Client: The target is a tail assembly chaperone from Anaerofustis: MLEINGKTYELKYTVGRIRMIEDTLGISLMATMVNANGMLSTSQLCNFIAFGLKENGKDYVDFNEGIKIADELLEKKGYANITTTVIEAIQRDCPFFFQAD

The starting binder is: SDREVIYRILKLKQKLSGGILSFLYNLIIIQASSMDKKELKELKKELKEDAEEFKKEGDKKAEKIYRKARKIVKKILKAK

The predicted pose of the binder on its target:
Amino acid sequence: MLEINGKTYELKYTVGRIRMIEDTLGISLMATMVNANGMLSTSQLCNFIAFGLKENGKDYVDFNEGIKIADELLEKKGYANITTTVIEAIQRDCPFFFQAD
Amino acid sequence: SDREVIYRILKLKQKLSGGILSFLYNLIIIQASSMDKKELKELKKELKEDAEEFKKEGDKKAEKIYRKARKIVKKILKAK
């Protein structure tokens, strides 16, 4: 649960949202995690947040609003905290991305 | 707190396997680099105690993960 400016949000990553992110950014989530020592660029991280943000009880946030919220989250909580939060949400929602052999 | 972020990363690493292992250690480096000396000394001690507990439980994977995290914290502490 994420709180920004008095509103509460959650990250929610359906398979469809992950596919949308990968298609939009031209990336593979798994290849990015493996090949770049797993470090998402700031731009990649902000896009993952923006596409995954839902206001509680509502639809996904508009993309431009999501990017503004993502910038705020990074400034307030830091790269490692927010990256961990995204990965935790992806693991919760799409565990097949991170399964062992 | 900064320590809690480190433990969240470690829990992910215990849970996950495969090619993201160095990625998660890089997140620990980033987070620990922002911590002060007092916090790092306490974290270093805690990670040792955790690793010894996992050793007693026979969890060799977790023991190795926590000992490596302690080595990372130790290196960062020396650089401060």

Consultant: All the structures and binding effects we discuss are computed predictions rather than measurements.

Client: In the binder's first helix, Arg8 hydrogen-bonds to target Asn81 and Thr85, rests against Thr84 and forms a salt bridge with Glu88. Does swapping arginine 8 to threonine make the modelled binder stickier?

Consultant: No, it is predicted to be far less sticky, with no reliable bound arrangement. Threonine is short and uncharged, so it probably cannot span that polar network.

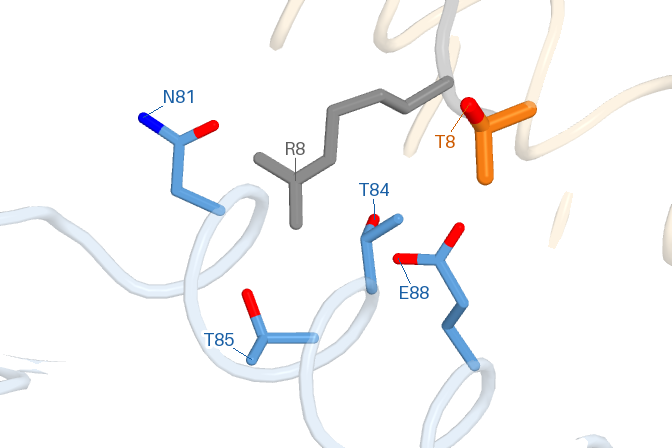
Arginine 8 to threonine beside target Asn81, Thr84, Thr85 and Glu88, with the old side chain gray, the new one orange and target residues blue. Only one of the repeated predictions is pictured each time, with dashes for its possible hydrogen bonds; some don't hold up in repeat predictions, and the text doesn't count them.

Client: Take lysine 15 to tryptophan with phenylalanine 23 to leucine. Lys15 grazes target Gln91, while Phe23, in the second helix, lies against target Met33, Gly38, Met39, Thr83 and Ile87. Is this variant a stronger binder in the predictions?

Consultant: No, weaker. Trp15 leans on Gln91, but Leu23 retains only Gly38 and Ile87. The smaller side chain may underfill that largely nonpolar patch, though either swap could be responsible.

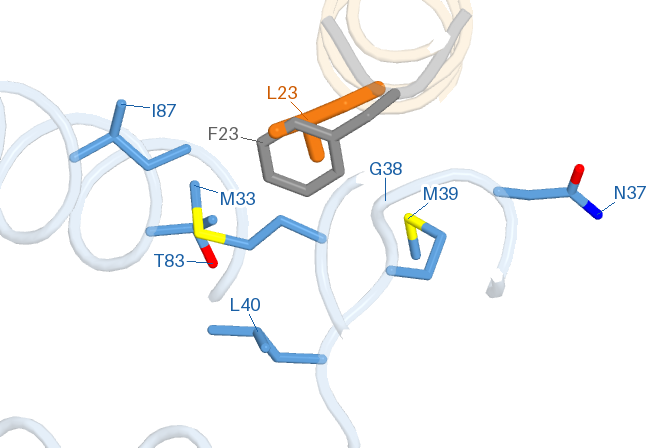
Phenylalanine 23 to leucine among target Met33, Gly38, Met39, Thr83 and Ile87.

Client: What is the verdict on arginine 8 to glutamine plus glutamine 31 to histidine? Arg8 has its polar network, and Gln31, in the second helix, skims target Ala80 and Asn81.

Consultant: Much looser, by prediction. The complex is too uncertain to read contacts from. Losing arginine's charge is a plausible cause, but His31 may contribute.

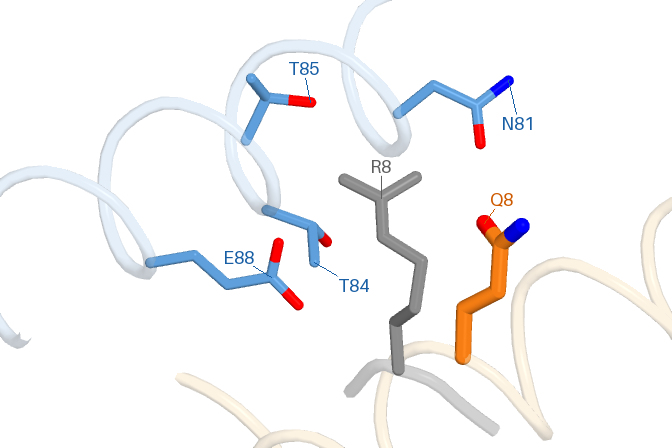
Arginine 8 to glutamine near target Asn81, Thr84, Thr85 and Glu88.

Client: Does arginine 8 to glutamine alone, at that same network, make the binder stickier?

Consultant: No, it is predicted to be less sticky, though the drop is smaller than with His31 included. Gln8 touches target Thr84 and hydrogen-bonds to Glu88, but the salt bridge and the bonds to Asn81 and Thr85 disappear. Binder Leu21 gains contacts without making up the difference. Together with the threonine result, this suggests position 8 needs arginine's reach and charge.

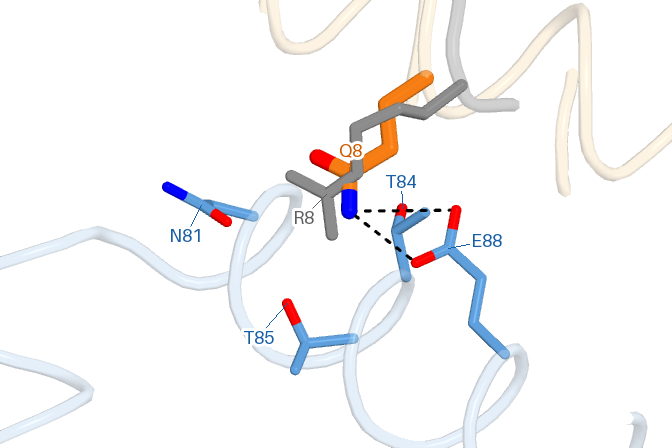
Arginine 8 to glutamine facing target Asn81, Thr84, Thr85 and Glu88.

Client: Leu27, in the second helix, sits against target Tyr79, Ala80 and Thr83. Does leucine 27 to tyrosine give a stronger binder?

Consultant: No, predicted binding is weaker, and no dependable placement emerges. A rigid ring tipped with a hydroxyl may fit poorly where leucine nestles against the target helix.

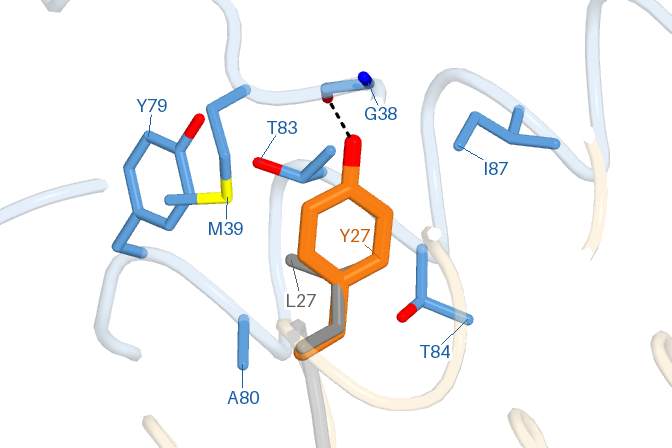
Leucine 27 to tyrosine beside target Tyr79, Ala80 and Thr83.

Client: Leu16, in the loop between the first two helices, touches target Phe98. Your verdict on leucine 16 to phenylalanine?

Consultant: Tighter in the model, so this becomes the working design. Phe16 keeps Phe98 and also reaches target Gln91, probably because its ring covers more surface. Binder Lys15 gains a hydrogen bond to Gln91, and Leu21 touches and backbone-bonds to target Met33, while Ile20 and Phe23 lose some contact.

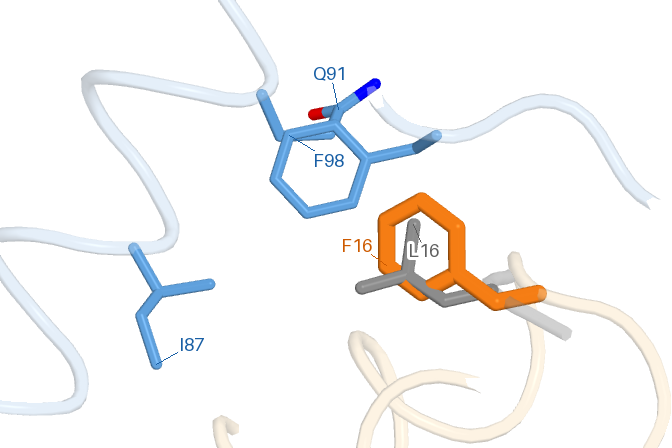
Leucine 16 to phenylalanine near target Ile87, Gln91 and Phe98.

Client: Do isoleucine 9 to tyrosine and glycine 19 to leucine make that design stickier? Ile9, in the first helix, rests on target Thr84, and Gly19, in the loop, brushes target Val34.

Consultant: No, far less sticky by prediction, with no trustworthy docking. Tyrosine might crowd Thr84, or leucine might strain the loop, but the two effects cannot be separated.

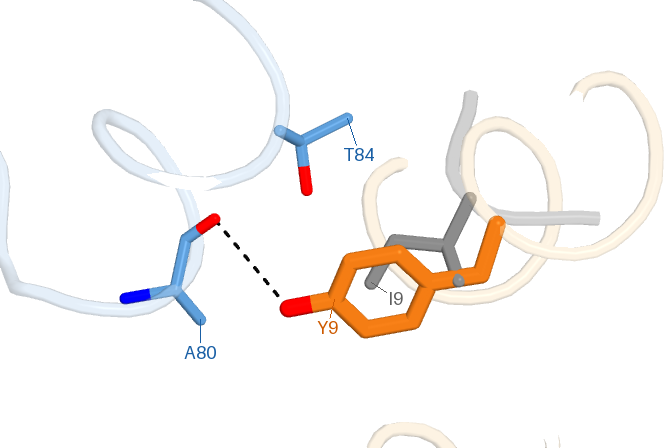
Isoleucine 9 to tyrosine next to target Ala80 and Thr84.

Client: Consider leucine 21 to aspartate with phenylalanine 23 to tryptophan. Leu21, starting the second helix, contacts target Met33 and Phe98 and has that backbone bond. Phe23 meets target Met33, Gly38, Met39 and Ile87. Is this variant stronger?

Consultant: No, it is computed to be weaker. Trp23 keeps those neighbors and adds target Leu40, but Asp21 makes no lasting contact. A carboxylate suits this greasy surface poorly and may be the cause, although tryptophan is not cleared.

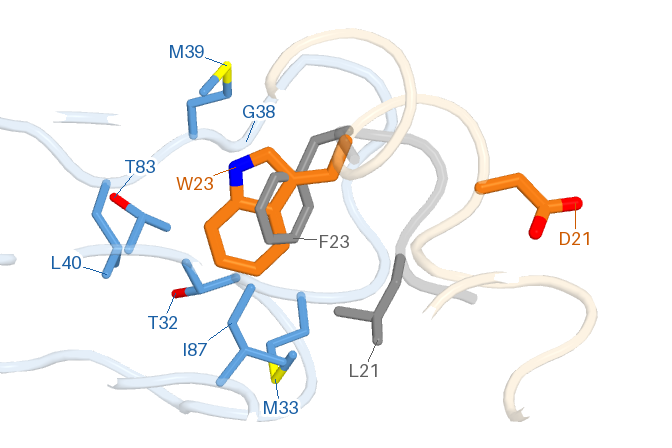
Leucine 21 to aspartate and phenylalanine 23 to tryptophan near target Met33, Gly38, Met39, Leu40 and Ile87.

Client: How about glutamine 31 to glutamate with phenylalanine 54 to tyrosine? Gln31 now touches target Ala80, and Phe54, in the third helix, has no regular contact. Tighter, looser or the same?

Consultant: About the same in the predictions, so neither is kept. Glu31 still touches Ala80 and Tyr54 stays off the interface, while binder Ile30 loses target Met39. Both swaps nearly preserve shape, which may explain the tolerance.

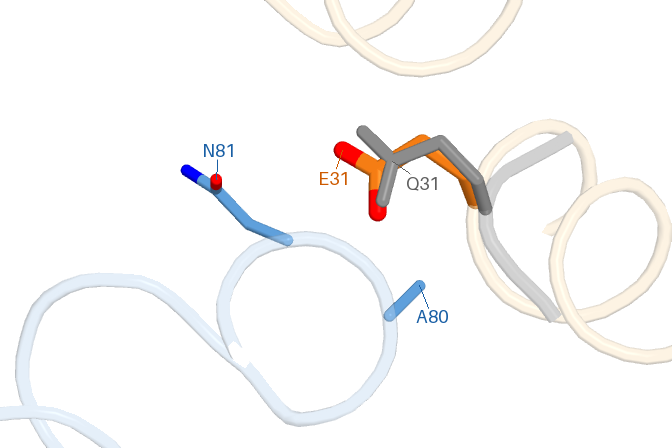
Glutamine 31 to glutamate beside target Ala80 and Asn81.

Client: Val5, in the first helix, meets target Asn81, and Asn26, in the second, meets target Met39. Do valine 5 to tyrosine and asparagine 26 to tyrosine add stickiness?

Consultant: No, the predicted stickiness falls sharply, and the binder finds no convincing position. Either large ring could be too bulky for a spot held by a small residue.

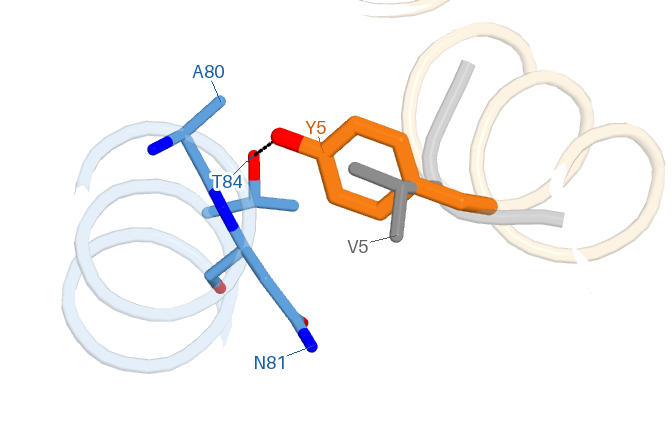
Valine 5 to tyrosine near target Ala80, Asn81 and Thr84.

Client: Is the variant with isoleucine 20 to leucine and leucine 27 to methionine stronger than the working design? Ile20, in the loop, only skims target Met33, Val34, Phe98 and Gln99. Leu27 still meets target Tyr79, Ala80 and Thr83.

Consultant: No, it is modelled as weaker. Leu20 settles against Met33 and Val34, Met27 keeps leucine's partners, and binder Leu21 loses Phe98. These contacts offer no clear explanation.

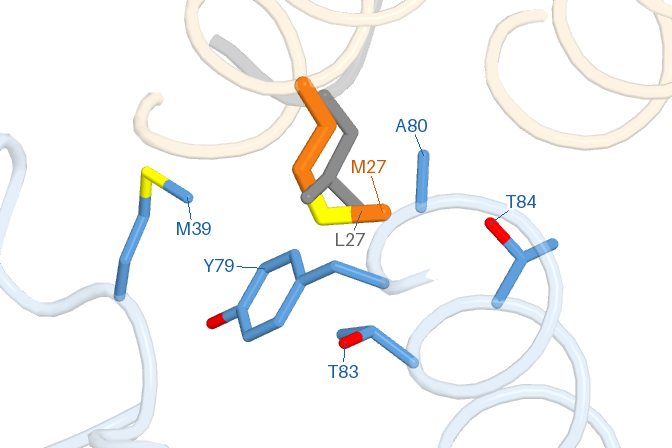
Leucine 27 to methionine among target Met39, Tyr79, Ala80, Thr83 and Thr84.

Client: Phe16 lies against target Gln91 and Phe98. What is the verdict on phenylalanine 16 to histidine?

Consultant: Much the same predicted binding, so Phe16 stays. His16 keeps both neighbors and hydrogen-bonds to Gln91 and the Phe98 backbone, while binder Lys15 loses its bond to Gln91. A flat ring may be what counts here, since both rings reach Gln91 and leucine does not.

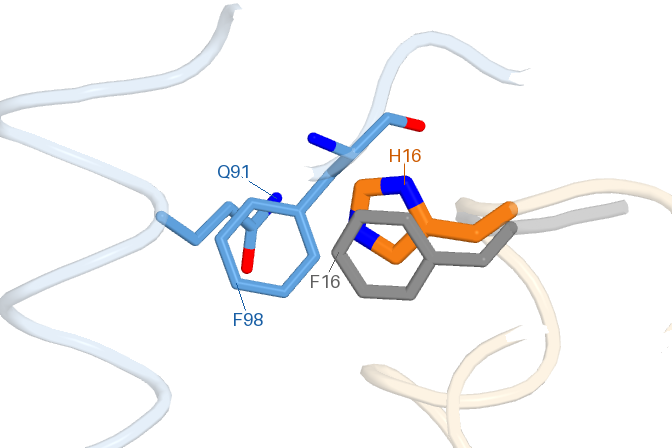
Phenylalanine 16 to histidine beside target Gln91 and Phe98.

Client: Do serine 17 to phenylalanine and isoleucine 30 to tyrosine make it stickier? Ser17, in the loop, has no consistent partner, and Ile30, in the second helix, touches target Met39 and Tyr79.

Consultant: No, less sticky in the model. Phe17 reaches target Ala100, and Tyr30 keeps Tyr79 but trades Met39 for Ala80. Losing that nonpolar contact could matter, but the variant with Glu31 loses it without apparent cost, so the cause is unclear.

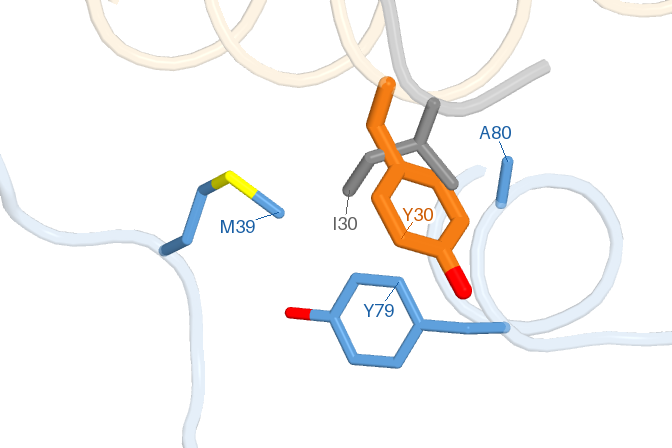
Isoleucine 30 to tyrosine near target Met39, Tyr79 and Ala80.

Client: Does leucine 27 to methionine alone, against target Tyr79, Ala80 and Thr83, give a stronger binder?

Consultant: No, a weaker one by prediction. Met27 keeps those partners and adds target Met39, but binder Ile30 loses Met39 and Leu21 loses target Phe98. This swap could therefore account for the drop when paired with Leu20. Since tyrosine also fares worse, leucine's compact, branched shape seems to fit best.

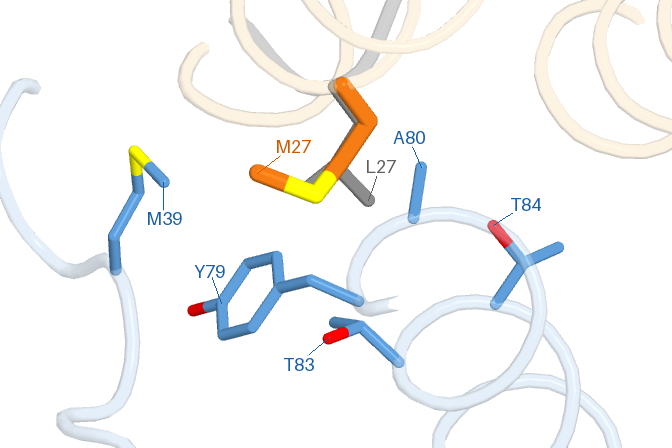
Leucine 27 to methionine against target Met39, Tyr79, Ala80 and Thr83.

Client: Give a verdict on isoleucine 9 to threonine with isoleucine 20 to tyrosine. Ile9 rests on target Thr84, and Ile20 lightly touches the patch around target Met33 and Phe98.

Consultant: Far looser, as computed. Thr9 hydrogen-bonds to Thr84, and Tyr20 contacts target Met30, Met33, Val34 and Phe98, while binder Leu21 loses Phe98. New contacts evidently guarantee nothing. Position 9 may need its nonpolar bulk, or Tyr20 may disturb the loop.

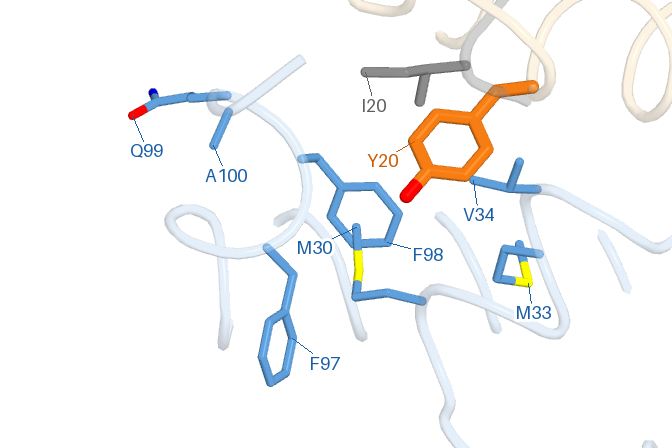
Isoleucine 20 to tyrosine among target Met30, Met33, Val34 and Phe98.

Client: Do phenylalanine 23 to arginine and leucine 27 to tyrosine improve stickiness? Phe23 covers target Met33, Gly38, Met39 and Ile87, and Leu27 covers Tyr79, Ala80 and Thr83.

Consultant: No, it is predicted to be far less sticky, and the binding geometry is unresolved. Tyr27 is already unfavorable alone in the starting binder, and Arg23 probably adds the cost of burying a charge among nonpolar groups.

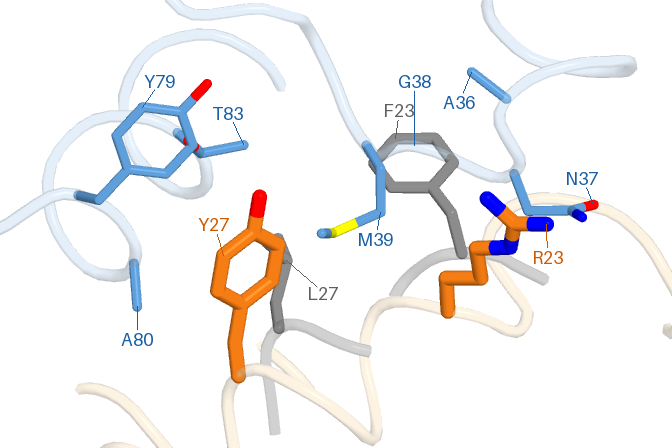
Phenylalanine 23 to arginine and leucine 27 to tyrosine near target Gly38, Met39, Tyr79, Ala80 and Thr83.

Client: Lys11, in the first helix, has no persistent target contact. Does lysine 11 to glutamate make a stronger binder?

Consultant: No, an equivalent one in the predictions, and it is not kept. Glu11 also stays clear of the target, which is presumably why reversing the charge matters little.

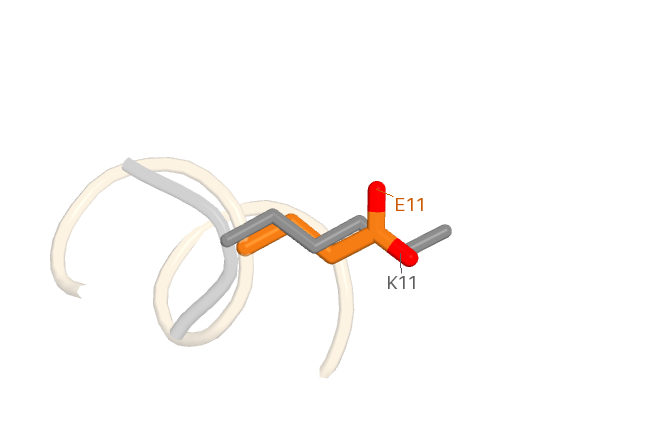
Lysine 11 to glutamate, with no target residue close enough to be drawn.

Client: Your verdict on isoleucine 20 to methionine plus leucine 24 to phenylalanine? Ile20 skims the patch around target Met33, and Leu24, in the second helix, just reaches target Ile87.

Consultant: Tighter by prediction, and both join the working design. Met20 rests on Met33, Phe24 meets Met33 and Ile87, and binder Phe16 now reaches Met33 too. Fuller nonpolar cover of that methionine seems to outweigh the loss of the Gln91 contacts and Leu21's backbone bond. Neither swap can take the credit alone.

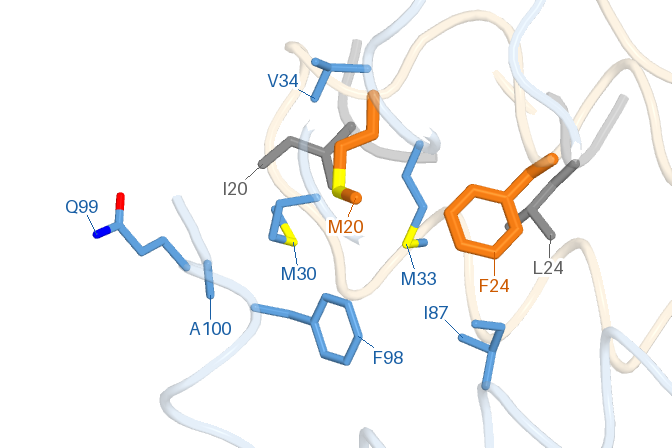
Isoleucine 20 to methionine and leucine 24 to phenylalanine around target Met33, Val34, Ile87 and Phe98.

Client: In the loop, Gly18 brushes target Asp101 and Gly19 brushes target Val34. Do glycine 18 to arginine and glycine 19 to lysine make the binder stickier?

Consultant: Yes, stickier in the model, and both are kept. Arg18 lies against Asp101, forming a salt bridge and a backbone hydrogen bond, while Lys19 leans on Val34. Binder Ser17 also bonds to Asp101, and Phe16 regains target Gln91, although Phe23 loses target Met39. Pairing opposite charges is a likely benefit, but the swaps are only seen together.

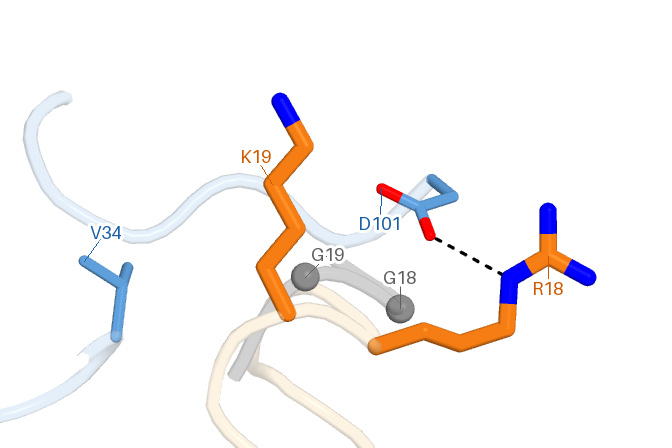
Glycine 18 to arginine and glycine 19 to lysine beside target Val34 and Asp101.

Client: Which design is best overall?

Consultant: That one, with Phe16, Arg18, Lys19, Met20 and Phe24. It is predicted to bind far better than the starting binder, with a confidently modelled interface. Its sequence is: SDREVIYRILKLKQKFSRKMLSFFYNLIIIQASSMDKKELKELKKELKEDAEEFKKEGDKKAEKIYRKARKIVKKILKAK

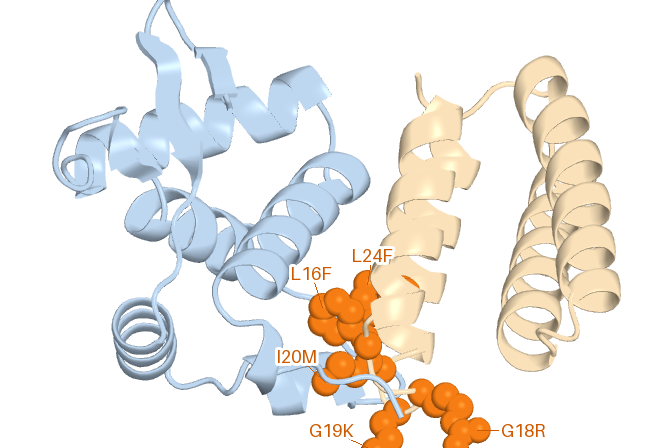
The whole final complex, with the target pale blue, the binder pale orange and side chains that differ from the start as orange spheres.

Client: So what does this target want from a binder?

Consultant: The predictions favor a nonpolar center with charged anchors at its edges. In the first helix, they favor Arg8 for target Asn81, Thr85 and Glu88, flanked by aliphatic Val5, Ile9 and Leu12. In the center, they favor a ring at binder position 16, with Met20, Phe23 and Phe24 covering target Met33, Ile87 and Phe98 between them. Branched Leu27 and Ile30 suit the surface around target Tyr79. In the loop, they favor Arg18 facing target Asp101, together with Lys19 against Val34.

They argue against shortening and neutralizing Arg8, or putting tyrosine or methionine at 27. Less certainly, because the evidence comes from paired swaps, they disfavor charge at 21 or 23, a smaller residue at 23, threonine at 9, and tyrosine at 5, 9, 20, 26 or 30. The swaps at 11 and 54, away from the interface, bring no predicted gain.